# A nanobody against an HPr family phosphocarrier protein

The target was an HPr family phosphocarrier protein from a Planctomycetales bacterium, and the starting binder was a 116-residue nanobody. Residues are numbered sequentially along each chain, not by an antibody scheme.

Target sequence: MASKSGSRIVTVTNPEGLHLRPANALASLAKDFSSAVQVSHRGETVDGKSIMSLATLGAGQGVRLTIFATGEDAEEALDAIEALFADGFGENHDQTQETNQTQVGNDP

Starting nanobody: QVQLQESGGGLVQAGGSLRLSCAASGNVSSIDVMGWYRQAPGKEREFVAGILGSSTEYADSVKGRFTISRDNAKNTVYLQMNSLKPEDTAVYYCAALIRRTNREYWGQGTQVTVSS

The nanobody sat against a mostly helical surface. Its Val33, Tyr37, Leu97 and Glu104 gathered around target Leu20, while its Phe47 and Glu57 covered target Met52 and Thr56. From CDR3, Arg99 and Asn102 hydrogen-bonded to target Asn24.

All structures here were modeled, and the effects on binding are estimates that no experiment has checked. Each mutant was built on the best design so far, the current lead, and compared with it.

## The CDR loops and the helical face

R100L replaced a CDR3 arginine that had no steady hold on the target. Predicted binding was essentially unchanged, and the edit was not kept. The leucine found no lasting partner either, although the pose shifted and binder Leu97 came off target Leu20.

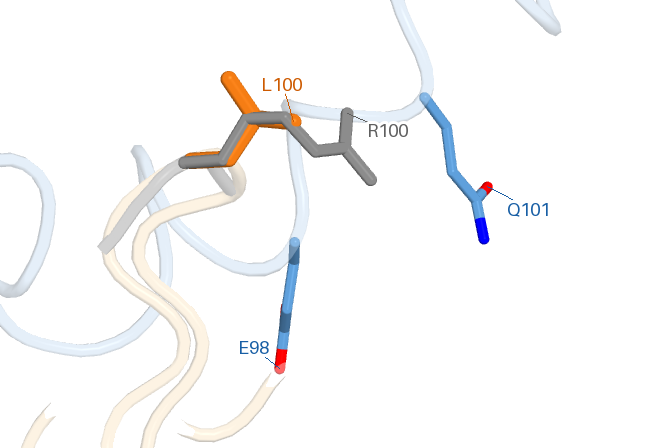
R100L near target Glu98 and Gln101, with the old side chain gray, the new one orange and target residues blue. These views use one predicted model apiece and draw its polar contacts as dashes; a bond that most other predictions lack is treated as absent in the text.

V33A+G50D changed a CDR1 valine resting on target Leu20 and a CDR2 glycine that grazed target Met52. Predicted binding was much weaker, and the mutant had no reliable pose. It may have lost hydrophobic cover, crowded a charge against the methionine, or both.

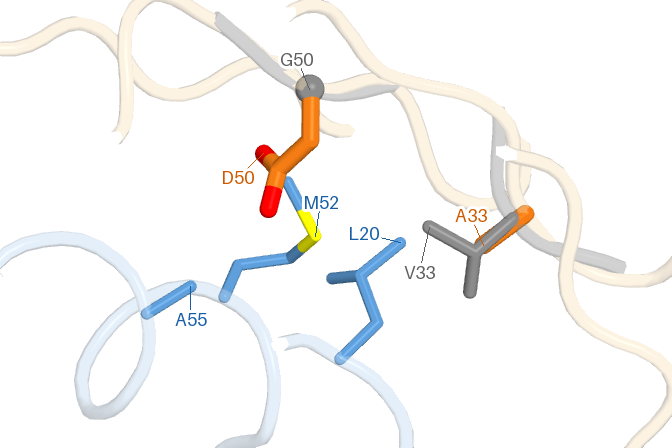
V33A+G50D overlaid on the earlier pose, with target Leu20, Met52 and Ala55.

R99D reversed the charge of a CDR3 residue that lay against target Ile51 and hydrogen-bonded through its backbone to target Asn24. Predicted binding weakened, with no dependable placement of the binder. A short carboxylate is probably a poor substitute for arginine's aliphatic stem beside an isoleucine.

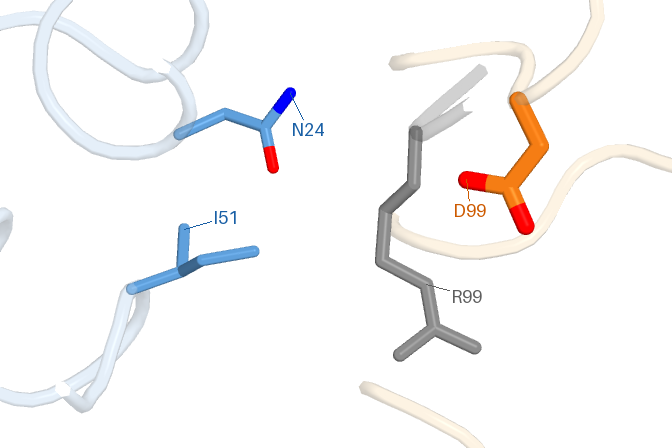
R99D overlaid on the earlier pose, with target Asn24 and Ile51.

I31V+S55D altered a CDR1 and a CDR2 residue, neither in steady contact with the target. Predicted binding became much stronger, and this mutant became the current lead. Val31 still made no lasting contact, Asp55 only brushed target Ser50 and Met52, and binder Phe47 left Met52. These contacts do not explain the gain, and neither edit was tested alone.

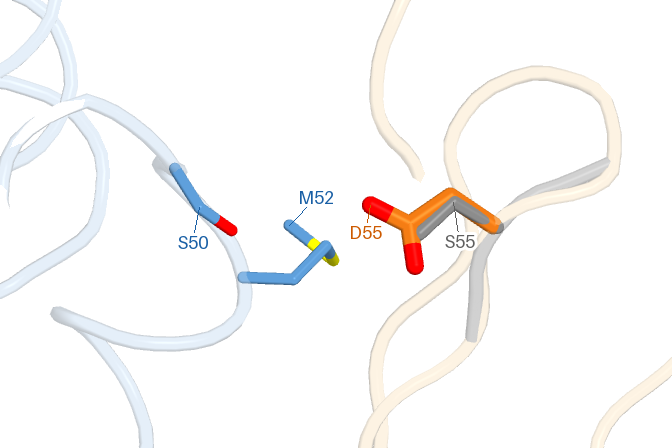
S55D with target Ser50 and Met52, the old binder overlaid on the new pose.

## Around target Leu20, Asn24 and Met52

E57Y+E104T replaced two glutamates. In CDR2, Glu57 lay on target Met52 and Thr56 and hydrogen-bonded to Ser53. In CDR3, Glu104 lay along target His19, Leu20 and Arg21, bonding to His19 and the Leu20 backbone. The pair made predicted binding far weaker. Tyr57 kept the packing without the hydrogen bond, and Thr104 scarcely reached Leu20 and Arg21. The lost bonds probably outweighed contacts gained elsewhere by binder Tyr37, Phe47 and Leu97, the last of which traded target Leu20 for Ile51.

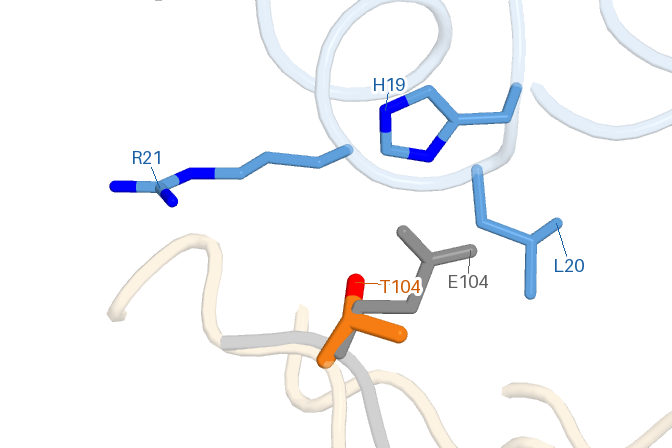
E104T with target His19, Leu20 and Arg21.

D55M+R99Y changed the aspartate skimming target Ser50 and Met52, along with the arginine on target Asn24 and Ile51, which also sat near the like charge of target Lys31. Predicted binding fell sharply. Met55 only grazed Met52, and Tyr99 kept the packing but lost the backbone bond to Asn24. The pose shifted, and binder Glu104 no longer packed against target His19. The ring may have displaced CDR3, though losing Asp55 could also have mattered.

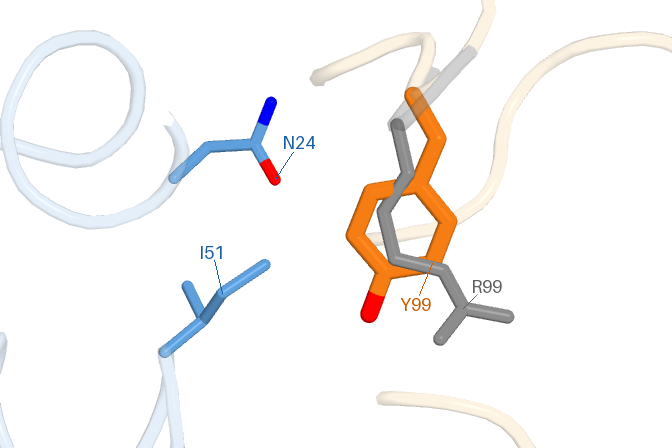
R99Y with target Asn24 and Ile51.

N102M replaced the CDR3 asparagine that leaned on target Arg21 and hydrogen-bonded to target Asn24. The result was much weaker predicted binding and no trustworthy pose. Methionine is longer and cannot reproduce an amide's hydrogen bonding, which this spot seemed to need.

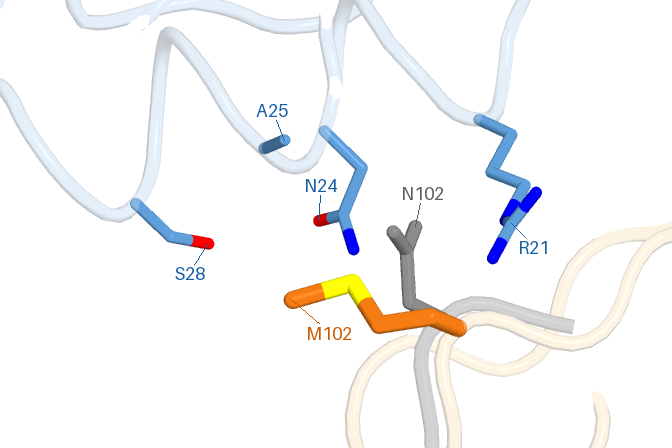
N102M overlaid on the earlier pose, with target Arg21, Asn24, Ala25 and Ser28.

E104T then came alone, removing the glutamate bonded to target His19 and the Leu20 backbone. Predicted binding was again far weaker, this time without a settled pose. Threonine is probably too short to reach those partners. This edit could account for the earlier double mutant's loss, leaving the effect of E57Y unknown.

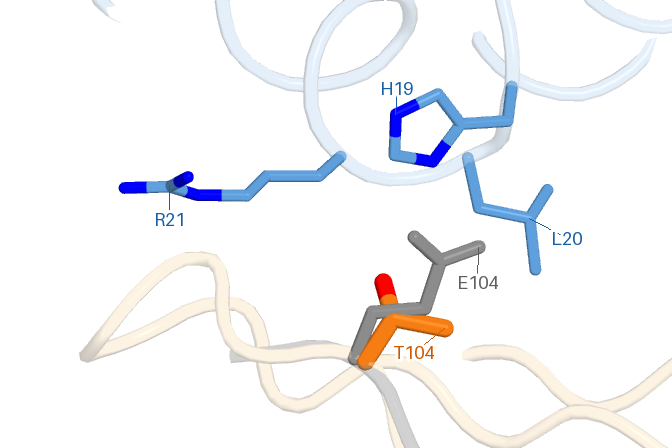
E104T overlaid on the earlier pose, with target His19, Leu20 and Arg21.

## CDR3 along target Arg21, Asn24 and Ile51

N102D turned the amide that touched target Arg21 and bonded to Asn24 into a carboxylate of similar size. Predicted binding was weaker. Asp102 formed a salt bridge with Arg21, but the pose shifted, and both its own bond to Asn24 and that of the binder Arg99 backbone disappeared. The ion pair apparently did not repay those losses.

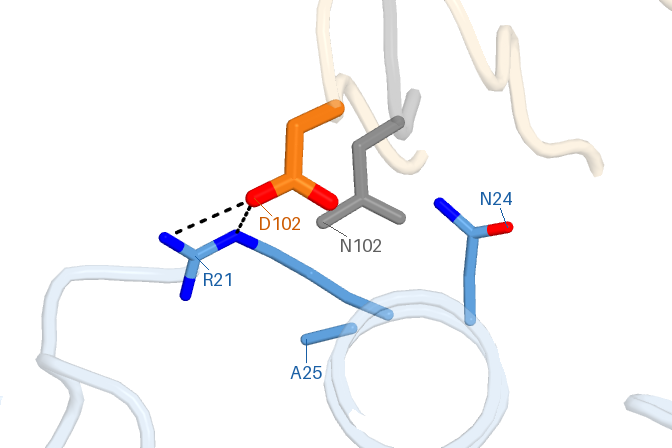
N102D with target Arg21, Asn24 and Ala25.

R99I returned to the arginine that lay on target Asn24 and Ile51, close to Lys31. Predicted binding was stronger, and the edit joined I31V+S55D in the current lead. Ile99 preserved the packing and the backbone bond to Asn24, while binder Leu97 gained contact with Ile51. Relief of repulsion from Lys31 may have helped, but aspartate had also removed the positive charge, so a nonpolar fit against Ile51 probably mattered too.

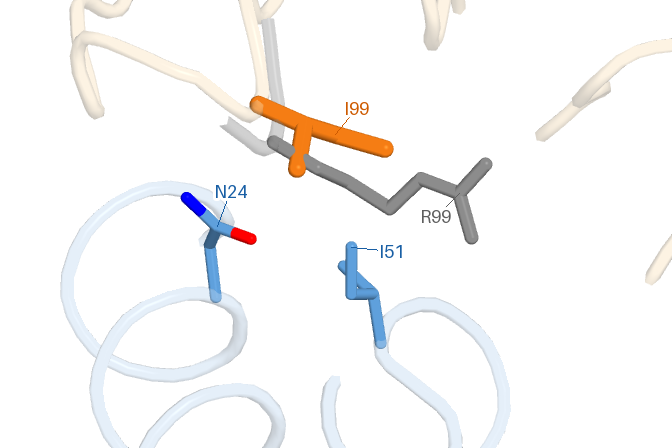
R99I with target Asn24 and Ile51.

I99M+R103E changed that isoleucine on target Asn24 and Ile51, plus a CDR3 arginine touching target Val104. Predicted binding stayed about level, so the current lead stood. Met99 kept the packing and backbone bond, suggesting that another aliphatic chain could serve. Glu103 made no steady contact, and in the shifted pose binder Val33 left target Met52.

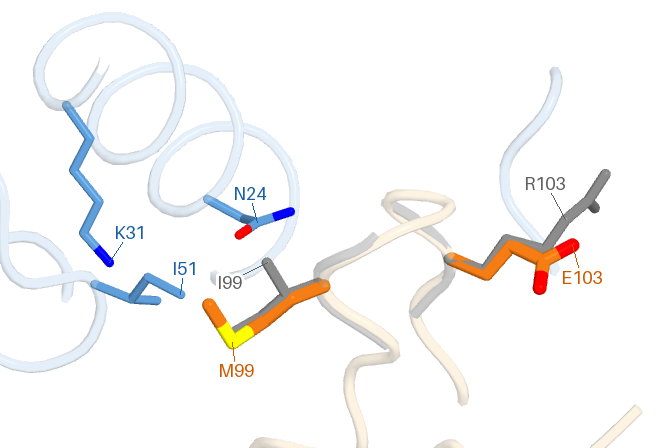
I99M+R103E with target Asn24, Lys31 and Ile51, the old binder overlaid on the new pose.

L97F+T101S enlarged the CDR3 leucine nestled among target Leu20, Asn24 and Ile51, and trimmed a threonine with no steady contact. Predicted binding dropped steeply. Phe97 touched Arg21 in place of Ile51, while Ser101 remained unengaged. The pose moved, costing the binder its Ile99 backbone bond and Asn102 packing at target Asn24, and its Glu104 packing at target His19. An oversized ring is a plausible cause, although the serine was not tested separately.

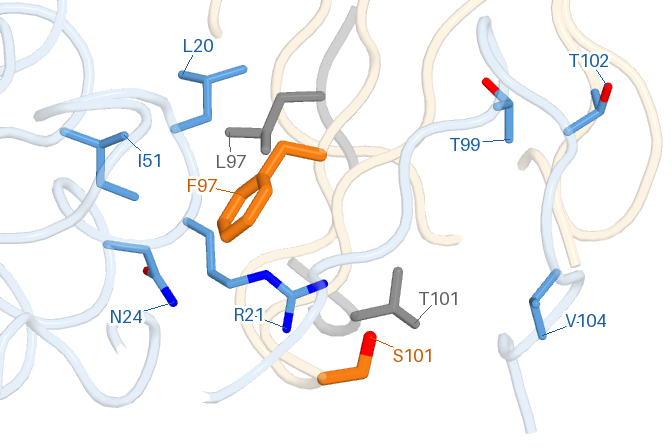
L97F+T101S with target residues including Leu20, Arg21, Asn24 and Ile51.

L97M put an unbranched chain in place of the same leucine between target Leu20, Asn24 and Ile51. It gave weaker predicted binding. Like phenylalanine, methionine exchanged Ile51 for Arg21, and binder Asn102 stopped packing on Asn24. The site seemed to want leucine's shape as well as its hydrophobicity.

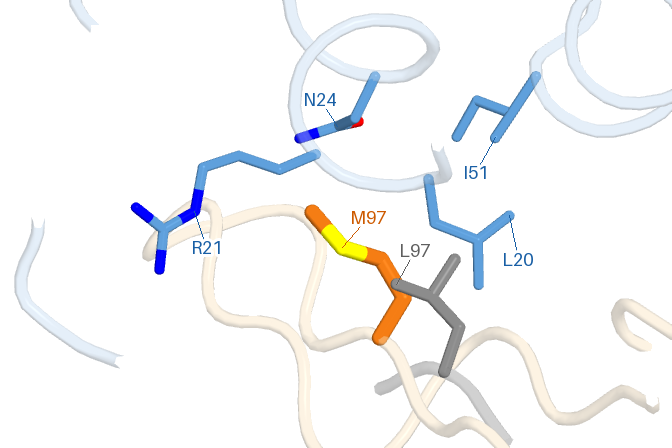
L97M with target Leu20, Arg21, Asn24 and Ile51.

N102H placed a ring where asparagine had rested on target Arg21 and Asn24 and bonded to the latter. Predicted binding was much weaker. His102 lay against Asn24 and Ala25, with neither the hydrogen bond nor the Arg21 contact. Although polar, it probably could not match the small amide's geometry.

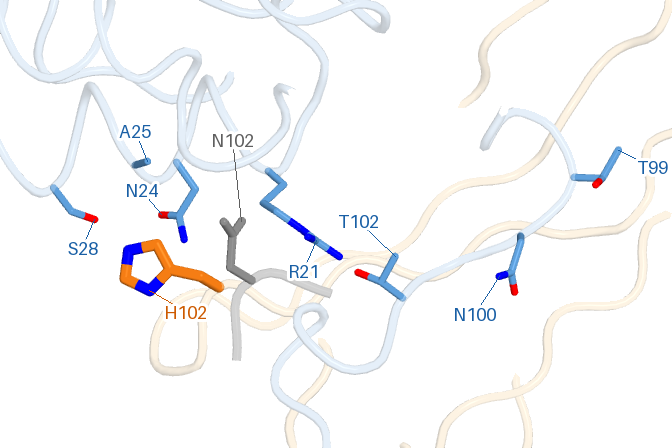
N102H with target residues including Arg21, Asn24, Ala25 and Ser28.

## The outer and inner faces of CDR3

R100E+R103E reversed two charges, at Arg100, which had no steady partner, and Arg103, which touched target Val104. There was little change in predicted binding, and the edits were not retained. Neither glutamate engaged the target steadily, suggesting that these charges and the Val104 contact contributed little.

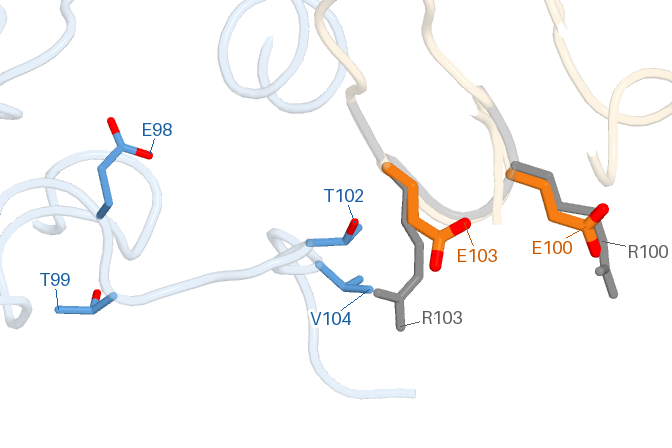
R100E+R103E with target Glu98, Thr99, Thr102 and Val104.

L97M+N102L changed both the leucine on target Leu20, Asn24 and Ile51 and the asparagine on target Arg21 and Asn24. Predicted binding weakened greatly, and no credible pose emerged. L97M alone had cost less, so Leu102, whose side chain cannot hydrogen-bond to Asn24, probably added to the loss.

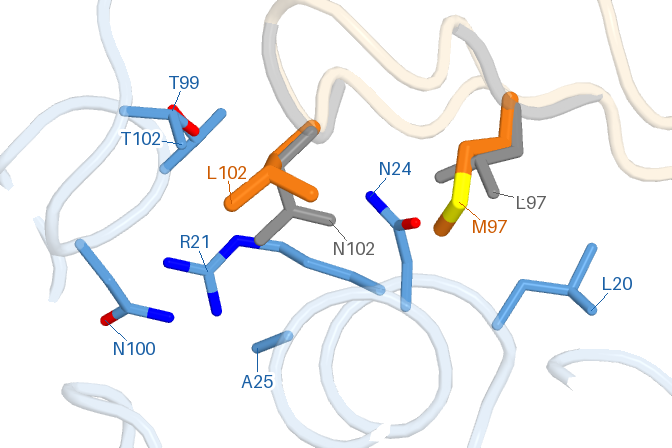
L97M+N102L overlaid on the earlier pose, with target residues including Leu20, Arg21 and Asn24.

I99F+E104D enlarged the isoleucine on target Asn24 and Ile51 and shortened the glutamate, which by then bonded to target His19 and the backbones of Leu20 and Arg21. Far weaker predicted binding followed. Phe99 kept its packing but, like tyrosine, lost the backbone bond. Asp104 held only the His19 bond, presumably for lack of reach. Binder Leu97 also left Ile51, and binder Asn102 stopped packing on Asn24. Either edit could have been responsible.

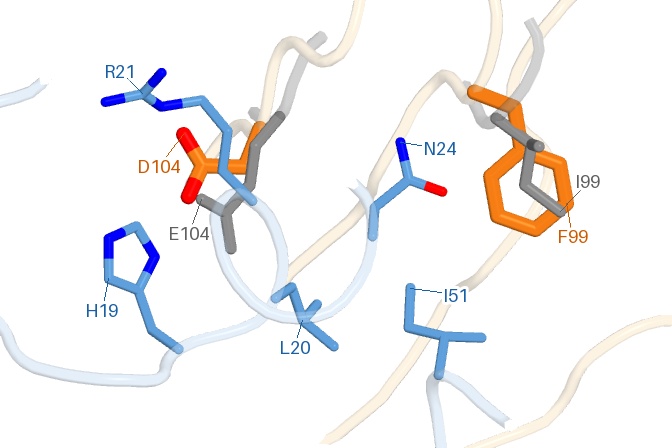
I99F+E104D with target His19, Leu20, Arg21, Asn24 and Ile51.

## The interface as a whole

The best design overall carried I31V+S55D+R99I. Its modeled interface was confident, and its predicted binding was much stronger than that of the starting nanobody.

Final nanobody: QVQLQESGGGLVQAGGSLRLSCAASGNVSSVDVMGWYRQAPGKEREFVAGILGSDTEYADSVKGRFTISRDNAKNTVYLQMNSLKPEDTAVYYCAALIIRTNREYWGQGTQVTVSS

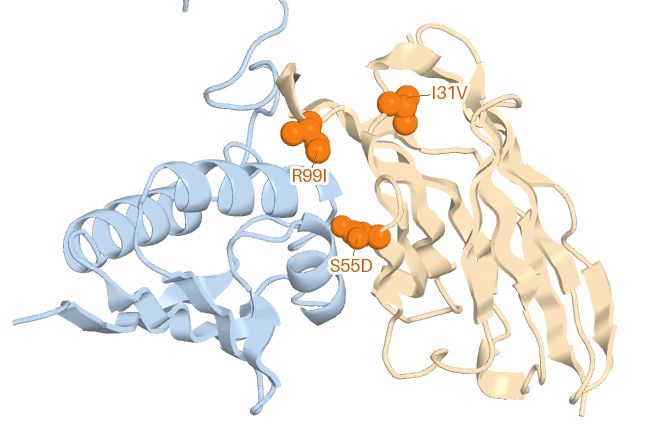
The final complex, with the target pale blue, the binder pale orange and the side chains that differ from the start as orange spheres.

The predictions favor a binder that covers target Leu20, Ile51 and Met52 while making well-placed hydrogen bonds beside them. In CDR3, that means leucine at 97, an aliphatic residue such as isoleucine at 99, asparagine at 102 to bond with target Asn24, and glutamate at 104 to reach target His19 and the adjoining backbone. Binder Val31 and Asp55 are favored as a pair, for reasons that remain unclear.

Binder Val33, Tyr37, Phe47, Leu52 and Glu57 supplied further packing, and binder Arg45 formed a salt bridge with target Glu16, but none was edited alone. Positions 100 and 103 tolerated change without a predicted gain.

The predictions argue against shortening binder Glu104, replacing Asn102 even to gain a salt bridge, or putting aspartate at 99 or methionine at 97. Aromatic rings at 97 and 99 also look unfavorable, though they were only tried alongside other edits.